# Substitutions in an antibody Fv against bacterial thioredoxin

A tryptophan sits just ahead of the paired active-site cysteines of bacterial thioredoxin, the target here. The binder is an antibody Fv with chains VH and VL. Every structure below is a computed model, and every binding outcome is a prediction from those models, not a measurement.

Target sequence: MEVKVHDGNFETEVLDASIPVLVDFYADWCGPCKMMAPAIGELAEEYEGRVKVCKCNVDESMNTAMRYRVQSIPMLCIFKNGEVVFSTVGVTGKEELAARMDAAL

Starting design: VH: EVQLQQSGPELVKPGASVKISCKASGYTSTNYVMNWVKQSHGKSLEWIGDIFFKKGITSYNQKFKARATLTVDKSSSTAYMELRSLTSEDSAVYYCVKYAIWESDSDIQIVWGTGTTVTVSS VL: DIVMTQSPASLAVSLGQRATISCRASKSMGDIEELQLHWYQQKPGQPPKLLIYLASKLASGVPVRFSGSGSGTDFTLNIHPVEEEDVATYYCQHNFEETTTFGSGTKLEIK

Structure prediction before any mutation:
Amino acid sequence: MEVKVHDGNFETEVLDASIPVLVDFYADWCGPCKMMAPAIGELAEEYEGRVKVCKCNVDESMNTAMRYRVQSIPMLCIFKNGEVVFSTVGVTGKEELAARMDAAL
Amino acid sequence: EVQLQQSGPELVKPGASVKISCKASGYTSTNYVMNWVKQSHGKSLEWIGDIFFKKGITSYNQKFKARATLTVDKSSSTAYMELRSLTSEDSAVYYCVKYAIWESDSDIQIVWGTGTTVTVSS
Amino acid sequence: DIVMTQSPASLAVSLGQRATISCRASKSMGDIEELQLHWYQQKPGQPPKLLIYLASKLASGVPVRFSGSGSGTDFTLNIHPVEEEDVATYYCQHNFEETTTFGSGTKLEIK
Repeated sequence: MEVKVHDGNFETEVLDASIPVLVDFYADWCGPCKMMAPAIGELAEEYEGRVKVCKCNVDESMNTAMRYRVQSIPMLCIFKNGEVVFSTVGVTGKEELAARMDAAL
Repeated sequence: EVQLQQSGPELVKPGASVKISCKASGYTSTNYVMNWVKQSHGKSLEWIGDIFFKKGITSYNQKFKARATLTVDKSSSTAYMELRSLTSEDSAVYYCVKYAIWESDSDIQIVWGTGTTVTVSS
Repeated sequence: DIVMTQSPASLAVSLGQRATISCRASKSMGDIEELQLHWYQQKPGQPPKLLIYLASKLASGVPVRFSGSGSGTDFTLNIHPVEEEDVATYYCQHNFEETTTFGSGTKLEIK
């Protein structure tokens, strides 16, 4: 299951997590973000317990979005031990994301 | 066409403060981040901080955090940067820089303001 | 903090030839191939202007003789063929986490 994160819980849910975390930075008005949503949901189920899958609405989480320099969405980041180990901008395929999630394990 | 018009040049004494304005025109969205950048002697560029125009949420370079304050006035489409406790090392041109938030990477727009020269006489 | 090392500091190129400008980030952030990197052109007395974004994407209205490439920590701006209007200083910029950092600049002249 995807976890919704925002400025109030980002530290607890993402930075303090004991497993790698994939964060999907999106907005409700973002068409390409909606295109990726089914694949992100599938990855959340496939990686349950191994990689935490979070989503962060940039309109509701401006401090977090500014911290990670979200200038174009969708933007995806993988966190490990509180640090970014991978990031990408734009629509990214499920297979490429899975490979990067595997590399973070 | 997006344009960022900055306030005019400032001549100030050490220890004083300066507040620079940056007025945006030529676009309708408030979904953008206004950055502020210092350029010393026409060479090095340093990021000071940024502010999300719609919500007023800020982020600062630690070097400037104690002395800089970023604000916005949505009614006038104007962003402000105040820099306090000025020294001669603060003599520079200061730019506002607009970054829009877009749905795809092909839509990234980055627009620079006209620049504001600040001279701190020592 | 990440330091952006730009080289050369100045470059003189004959009209019609290729100018090559390098930008290197000082620190790996895991797989930094996805770092946001932009290139700017600044002519004397003017603010910087965006040329290339996301390492290789050409900004609107920028001539195709400008191109960007690279990944990880090493990025390159190419200008071919160089024209008189290209006399300027060029800066790279990258974003990471809470900060953004610029290169020291490369001044291009026509010899």

Numbering is sequential along each chain, not by an antibody scheme. Each trial builds on the best design so far and is compared with it. Initially that is the starting design, whose placement on the target is uncertain.

## Trial 1: VH Ser104Asn

VH Ser104, in CDR-H3, has no reliably modeled contacts. Would a larger asparagine tighten or loosen the grip on the target?

Prediction: Loosen it. Placement stays uncertain, so contacts offer no explanation. Serine stays.

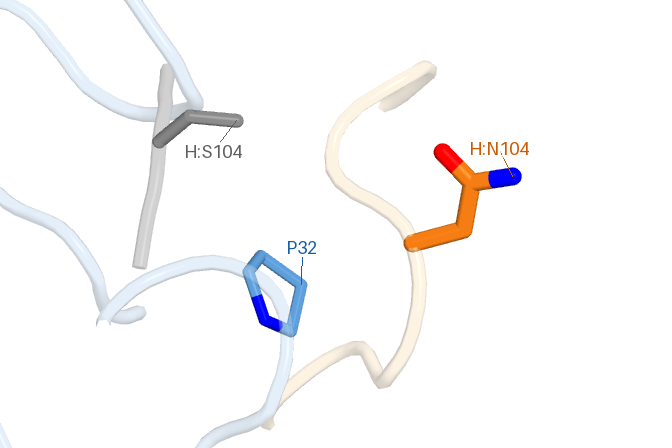
VH Ser104Asn near target Pro32, with the old binder laid onto the new pose, the old side chain gray, the new one orange and the target blue. Throughout, dashed lines are the polar contacts of just the one model drawn; the description keeps to bonds found in a majority of the models.

## Trial 2: VL Phe96Asp

VL Phe96 is a CDR-L3 aromatic with no established partner. What happens to binding in the aspartate variant?

Prediction: It likely goes down. No dependable pose emerges, and either losing the ring or adding charge could be responsible. The substitution is dropped.

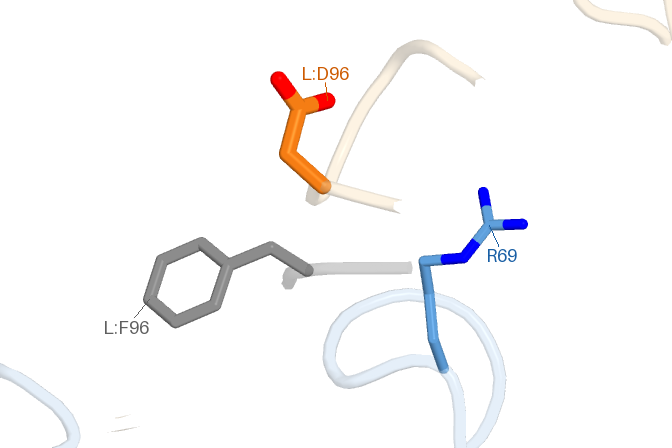
VL Phe96Asp with target Arg69.

## Trial 3: VH Asn31His, Ile51Val, Ile108Leu; VL Thr99Ile

These positions lie in CDR-H1, H2, H3 and L3 respectively, and their contacts are unknown. Could the substitutions give the binder a tighter hold?

Prediction: No, a looser hold. With placement unresolved, no single substitution can be blamed. None is kept.

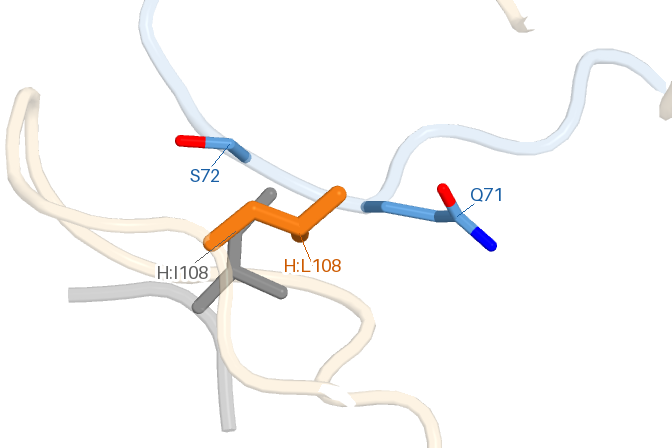
VH Ile108Leu with target Gln71 and Ser72.

## Trial 4: VL Asn95Phe

VL Asn95, in CDR-L3, has no assignable contacts. What's the likely effect of trading its amide for an aromatic ring?

Prediction: Likely no real change. The added hydrophobic surface does not settle the pose, and asparagine stays.

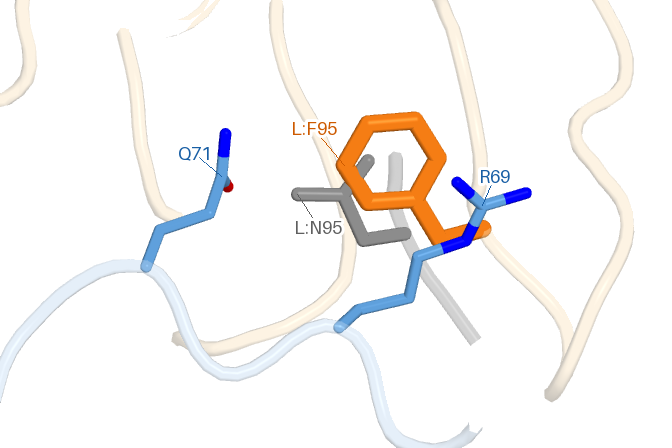
VL Asn95Phe with target Arg69 and Gln71.

## Trial 5: VH Asn35Phe, Asp50Tyr; VL Phe96Ala, Glu98Leu

This set adds rings to CDR-H1 and H2, takes one from L3 and removes two acids, all at positions without known partners. Would it tighten or loosen the grip?

Prediction: Loosen it. The model is too uncertain to show why, and the set is discarded.

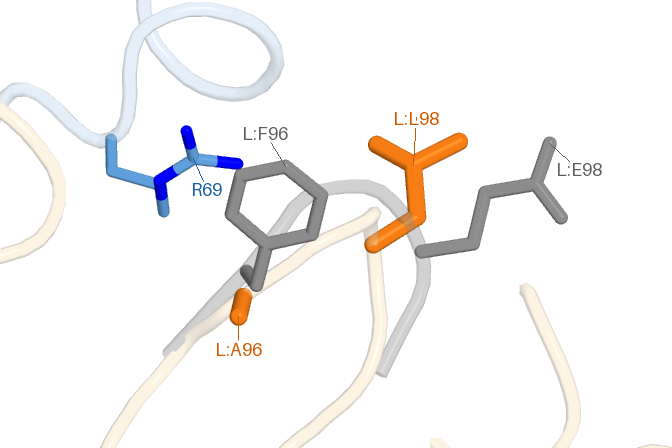
VL Glu98Leu and Phe96Ala with target Arg69, the old binder laid onto the new pose.

## Trial 6: VH Asp105Lys

The contacts of VH Asp105, in CDR-H3, are undetermined. What happens to binding when lysine reverses its charge?

Prediction: It likely goes down. The position may prefer an acid or a shorter side chain, but no reliable pose supports either reading. Aspartate stays.

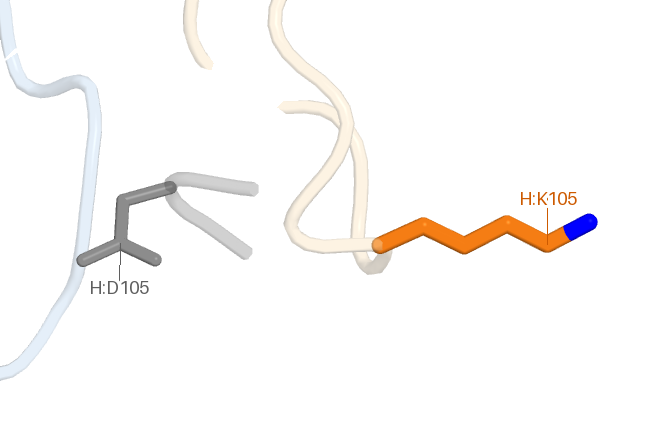
VH Asp105Lys, the old binder laid onto the new pose, with no target residue close enough to draw.

## Trial 7: VH Phe52Thr

VH Phe52, in CDR-H2, has no established partner. Could a small, polar threonine give a tighter hold?

Prediction: No, the hold stays similar. Placement remains unclear, and phenylalanine is retained.

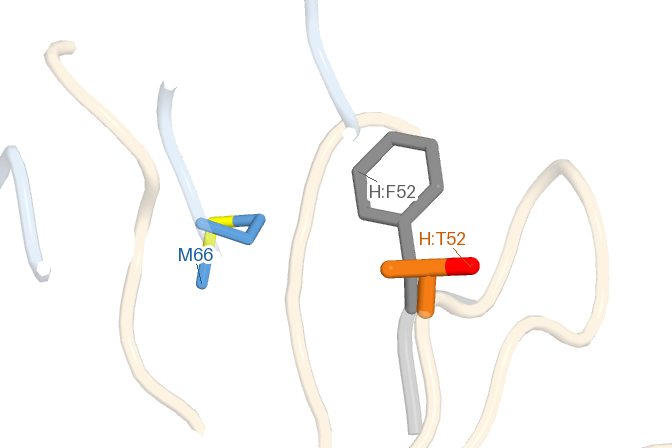
VH Phe52Thr with target Met66, the old binder laid onto the new pose.

## Trial 8: VH Ser104Lys

VH Ser104, its CDR-H3 contacts still unresolved, becomes a long, positive lysine. What's the likely effect?

Prediction: Likely a loss in binding. There is no firm pose, though lysine and asparagine together suggest that extra bulk is unwelcome here. Serine stays.

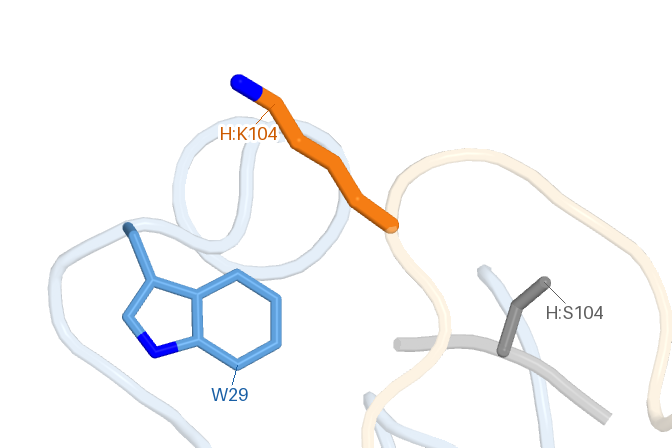
VH Ser104Lys with target Trp29, the old binder laid onto the new pose.

## Trial 9: VL Asp31Ser

VL Asp31 is a CDR-L1 acid without defined contacts. Would a neutral serine tighten or loosen the grip?

Prediction: Neither, likely. The variant can be placed on the target, but its serine only grazes target Val85 and Phe86, perhaps too lightly to matter. It is not kept.

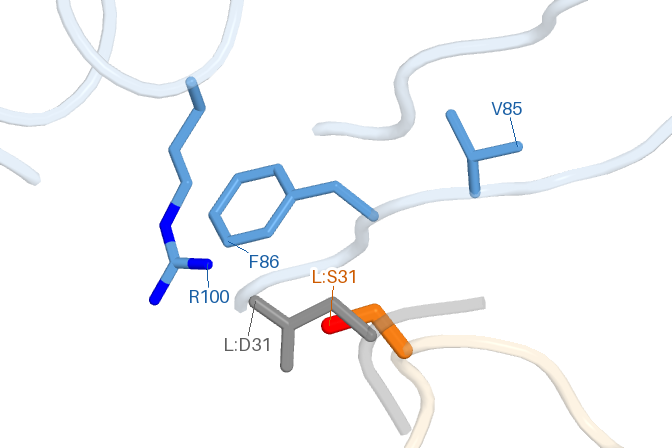
VL Asp31Ser with target Val85, Phe86 and Arg100.

## Trial 10: VL Phe96Asn

VL Phe96, in CDR-L3, still has no assignable partner. What happens to binding in the asparagine variant?

Prediction: It likely goes down. The pose is uncertain, but a neutral replacement loses as aspartate does, which points to the missing ring more than to charge. Phenylalanine stays.

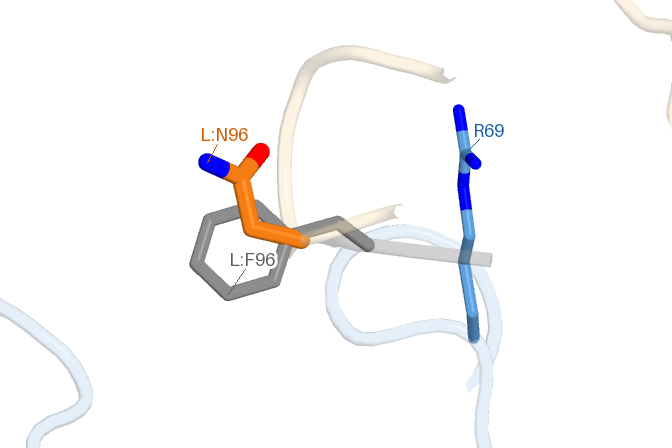
VL Phe96Asn with target Arg69.

## Trial 11: VL Glu97Val

VL Glu97 is a CDR-L3 acid with unknown contacts. Could a compact, nonpolar valine give a tighter hold?

Prediction: Yes, a tighter hold. The complex takes a defined pose, with the valine resting against target Tyr68. That aromatic neighbor plausibly suits a hydrocarbon better than a carboxylate, which is costly to shield from water. This becomes the best design so far.

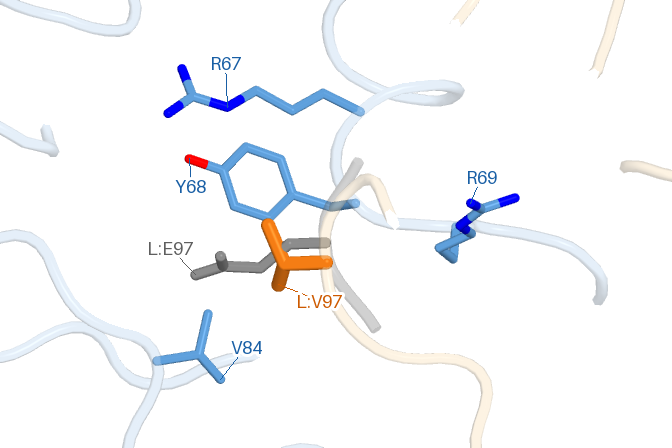
VL Glu97Val with target Arg67, Tyr68, Arg69 and Val84.

## Trial 12: VH Trp102Phe, Glu103Thr; VL Leu35Asn, Thr100Val

In CDR-H3, VH Trp102 lies against target Val58, Met62, Ala65, Met66, Val70 and Gln71, and hydrogen-bonds to the Val70 backbone. Both it and VH Glu103 bond backbone to backbone with target Gln71. VL Leu35, in CDR-L1, has no lasting contact, while VL Thr100, in L3, brushes target Arg69. What's the likely effect of replacing all four?

Prediction: Likely a gain in binding. VH Phe102 keeps target Val58, Met62 and Ala65 and the Gln71 backbone bond. VH Thr103 extends the backbone pairing to target Ile73, VL Asn35 hydrogen-bonds to the backbone of target Val89, and VL Val100 still skims target Arg69.

Elsewhere, VH Ile57, Asp105 and Ile108 gain contact with target Asn63, Gly90 and Ser72 respectively. VL Asp31 loses its salt bridge to target Arg100, and VL Asn95 and Glu98 lose packing against target Arg69 and Arg67. The new bonds to the target backbone may outweigh these losses, though no substitution can be credited alone. All four are carried forward.

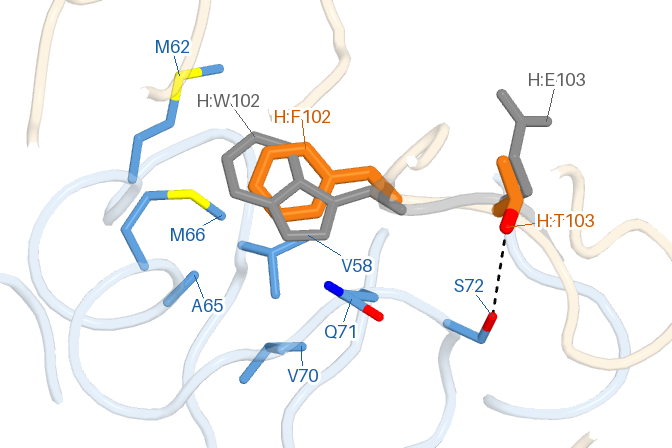
VH Trp102Phe and Glu103Thr with target Val58, Met62, Ala65, Met66, Val70, Gln71 and Ser72.

## Trial 13: VH Asp50Glu, Lys54Arg, Thr103Ser; VL Thr99Lys

In CDR-H2, VH Asp50 forms a salt bridge with target Arg69, and VH Lys54 leans on target Met62. VH Thr103 pairs with the backbone of target Gln71 and Ile73, and VL Thr99 grazes target Arg69. Would these substitutions tighten or loosen the grip?

Prediction: Loosen it. VH Glu50 keeps the bridge and reaches target Met66, VH Arg54 bridges to target Asp59, and VH Ser103 and VL Lys99 keep their predecessors' contacts. However, VH Phe102, Asp105 and Ile108 lose packing against target Met62, Gly90 and Ser72 respectively. A poorer CDR-H3 fit may cost more than the added polar contacts return. The set is dropped.

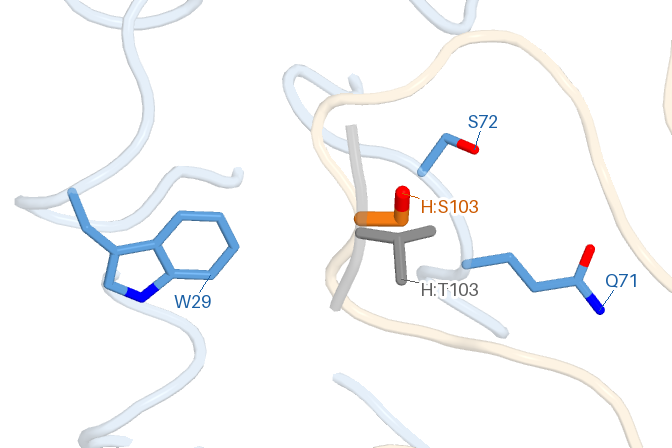
VH Thr103Ser with target Trp29, Gln71 and Ser72.

## Trial 14: VH Tyr99Arg

VH Tyr99, at the base of CDR-H3, rests against target Gln71. What happens to binding in the arginine variant?

Prediction: It likely goes up. Arginine preserves that packing and hydrogen-bonds to target Gln71 and Ser72. VL Asn95 also gains a hydrogen bond to target Arg69, while VH Ile108 leaves target Ser72. A flexible side chain rich in hydrogen-bond donors probably suits this polar loop. This becomes the best design so far.

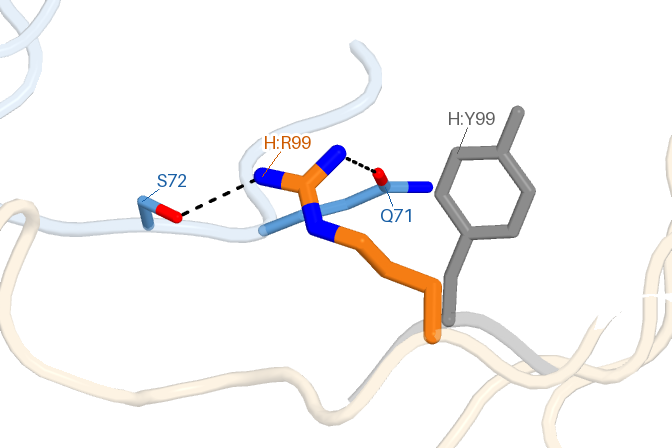
VH Tyr99Arg with target Gln71 and Ser72.

## Trial 15: VH Arg99Gln, Phe102Leu; VL Ile32Leu, Asn35His

VH Arg99 bonds to target Gln71 and Ser72, and VH Phe102 covers target Val58, Met62 and Ala65. In CDR-L1, VL Ile32 touches target Val85, and VL Asn35 hydrogen-bonds to target Thr88 and the Val89 backbone. Could these substitutions give a tighter hold?

Prediction: No, a far looser hold. The pose shifts. VH Gln99 keeps target Gln71 but loses Ser72, and VH Leu102 makes backbone bonds without the hydrophobic packing. VL Leu32 has no persistent contact, and VL His35 touches target Thr88 and Val89 without hydrogen bonds. These losses probably add up, despite new contacts from VH Thr103 to target Trp29 and Cys30. Nothing is kept.

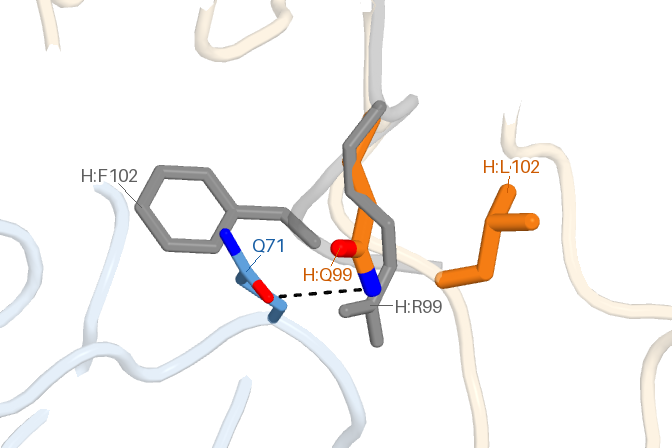
VH Phe102Leu and Arg99Gln with target Gln71, the old binder laid onto the new pose.

## Trial 16: VH Ser104Val

VH Ser104 now makes glancing contact with target Trp29, Pro32, Ser72 and Ile73. What's the likely effect of a branched, hydrophobic valine?

Prediction: Likely a large loss in binding. Valine settles against target Trp29, Cys30 and Pro32, and VH Phe102 gains target Trp29 and Val70. But VH Arg99 loses its bonds to target Gln71 and Ser72 and nears the like charge of target Arg69, while VH Lys55 leaves target Met62. Extra bulk may displace CDR-H3, a reading that also fits asparagine and lysine here. Serine stays.

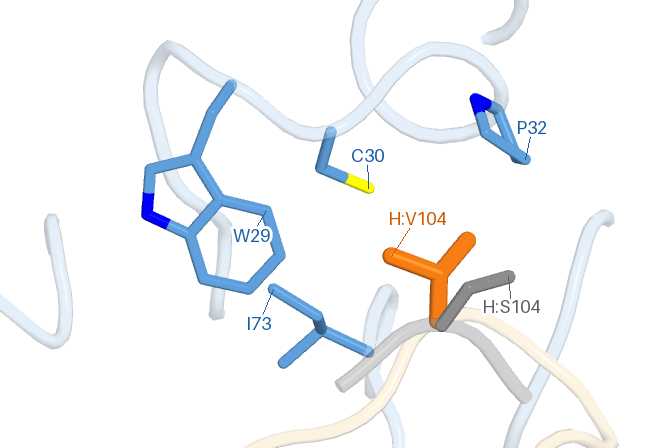
VH Ser104Val with target Trp29, Cys30, Pro32 and Ile73.

## Trial 17: VH Ile101Val, Phe102Leu; VL Ile32Met, Gln36Asp

In CDR-H3, VH Ile101 touches target Gln71, and VH Phe102 covers target Val58, Met62 and Ala65. In CDR-L1, VL Ile32 and Gln36 meet target Val85 and Val89 respectively. Would these substitutions tighten or loosen the grip?

Prediction: Loosen it greatly. The binder can no longer be placed reliably. Smaller CDR-H3 side chains or a charge beside target Val89 could contribute, but their effects cannot be separated. The set is discarded.

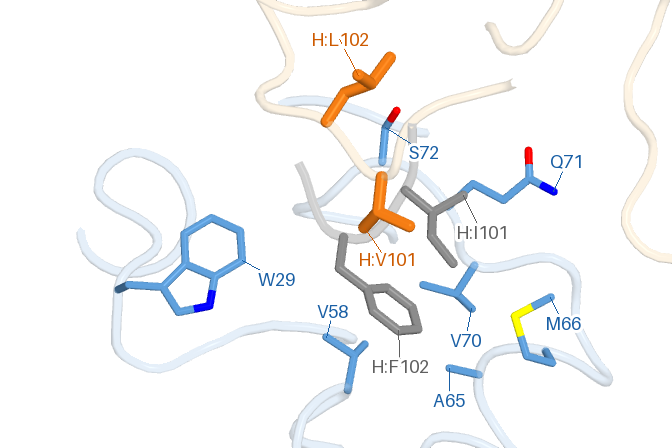
VH Phe102Leu and Ile101Val with target Trp29, Val58, Ala65, Met66, Val70, Gln71 and Ser72, the variant laid onto the earlier design's pose.

## What this target wants from a binder

The overall best is the design from trial 14, carrying VH Tyr99Arg, Trp102Phe and Glu103Thr with VL Leu35Asn, Glu97Val and Thr100Val. It is predicted to bind far better than the start, with moderate confidence in its modeled interface.

Final design: VH: EVQLQQSGPELVKPGASVKISCKASGYTSTNYVMNWVKQSHGKSLEWIGDIFFKKGITSYNQKFKARATLTVDKSSSTAYMELRSLTSEDSAVYYCVKRAIFTSDSDIQIVWGTGTTVTVSS VL: DIVMTQSPASLAVSLGQRATISCRASKSMGDIEENQLHWYQQKPGQPPKLLIYLASKLASGVPVRFSGSGSGTDFTLNIHPVEEEDVATYYCQHNFVETVTFGSGTKLEIK

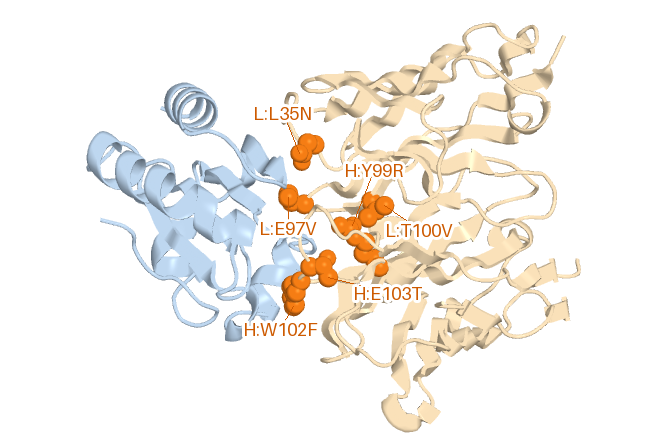
The final complex, with the target pale blue, the binder pale orange and side chains that differ from the start as orange spheres.

The predictions favor hydrogen-bond partners along the target's Arg69 to Ile73 loop. Arginine at VH 99 engages target Gln71 and Ser72, while VH Phe102, Thr103 and Asp105 pair with the loop's backbone. Target Arg69 takes an acid at VH 50 and an amide at VL 95.

On either side, the models favor nonpolar cover. Aromatics at VH 102 and 52 lie on the helical patch around target Met62, although threonine at VH 52 makes little difference in the starting design. VL Ile32 and Val97 meet target Val85 and Val84 in the final model. Farther along that strand, VL Asn35 bonds to target Thr88 and Val89, and VL Glu33 pairs with the target Ser87 backbone while bridging to target Arg100.

The predictions argue against enlarging VH Ser104, putting lysine at VH 105, restoring the acid at VL 97, or replacing VL Phe96 with a small polar residue, though its backbone bond to target Arg69 does not explain that preference. Leucine at VH 102 is suspect but never tried alone. Added contacts are not expected to help when they disturb the fit of CDR-H3.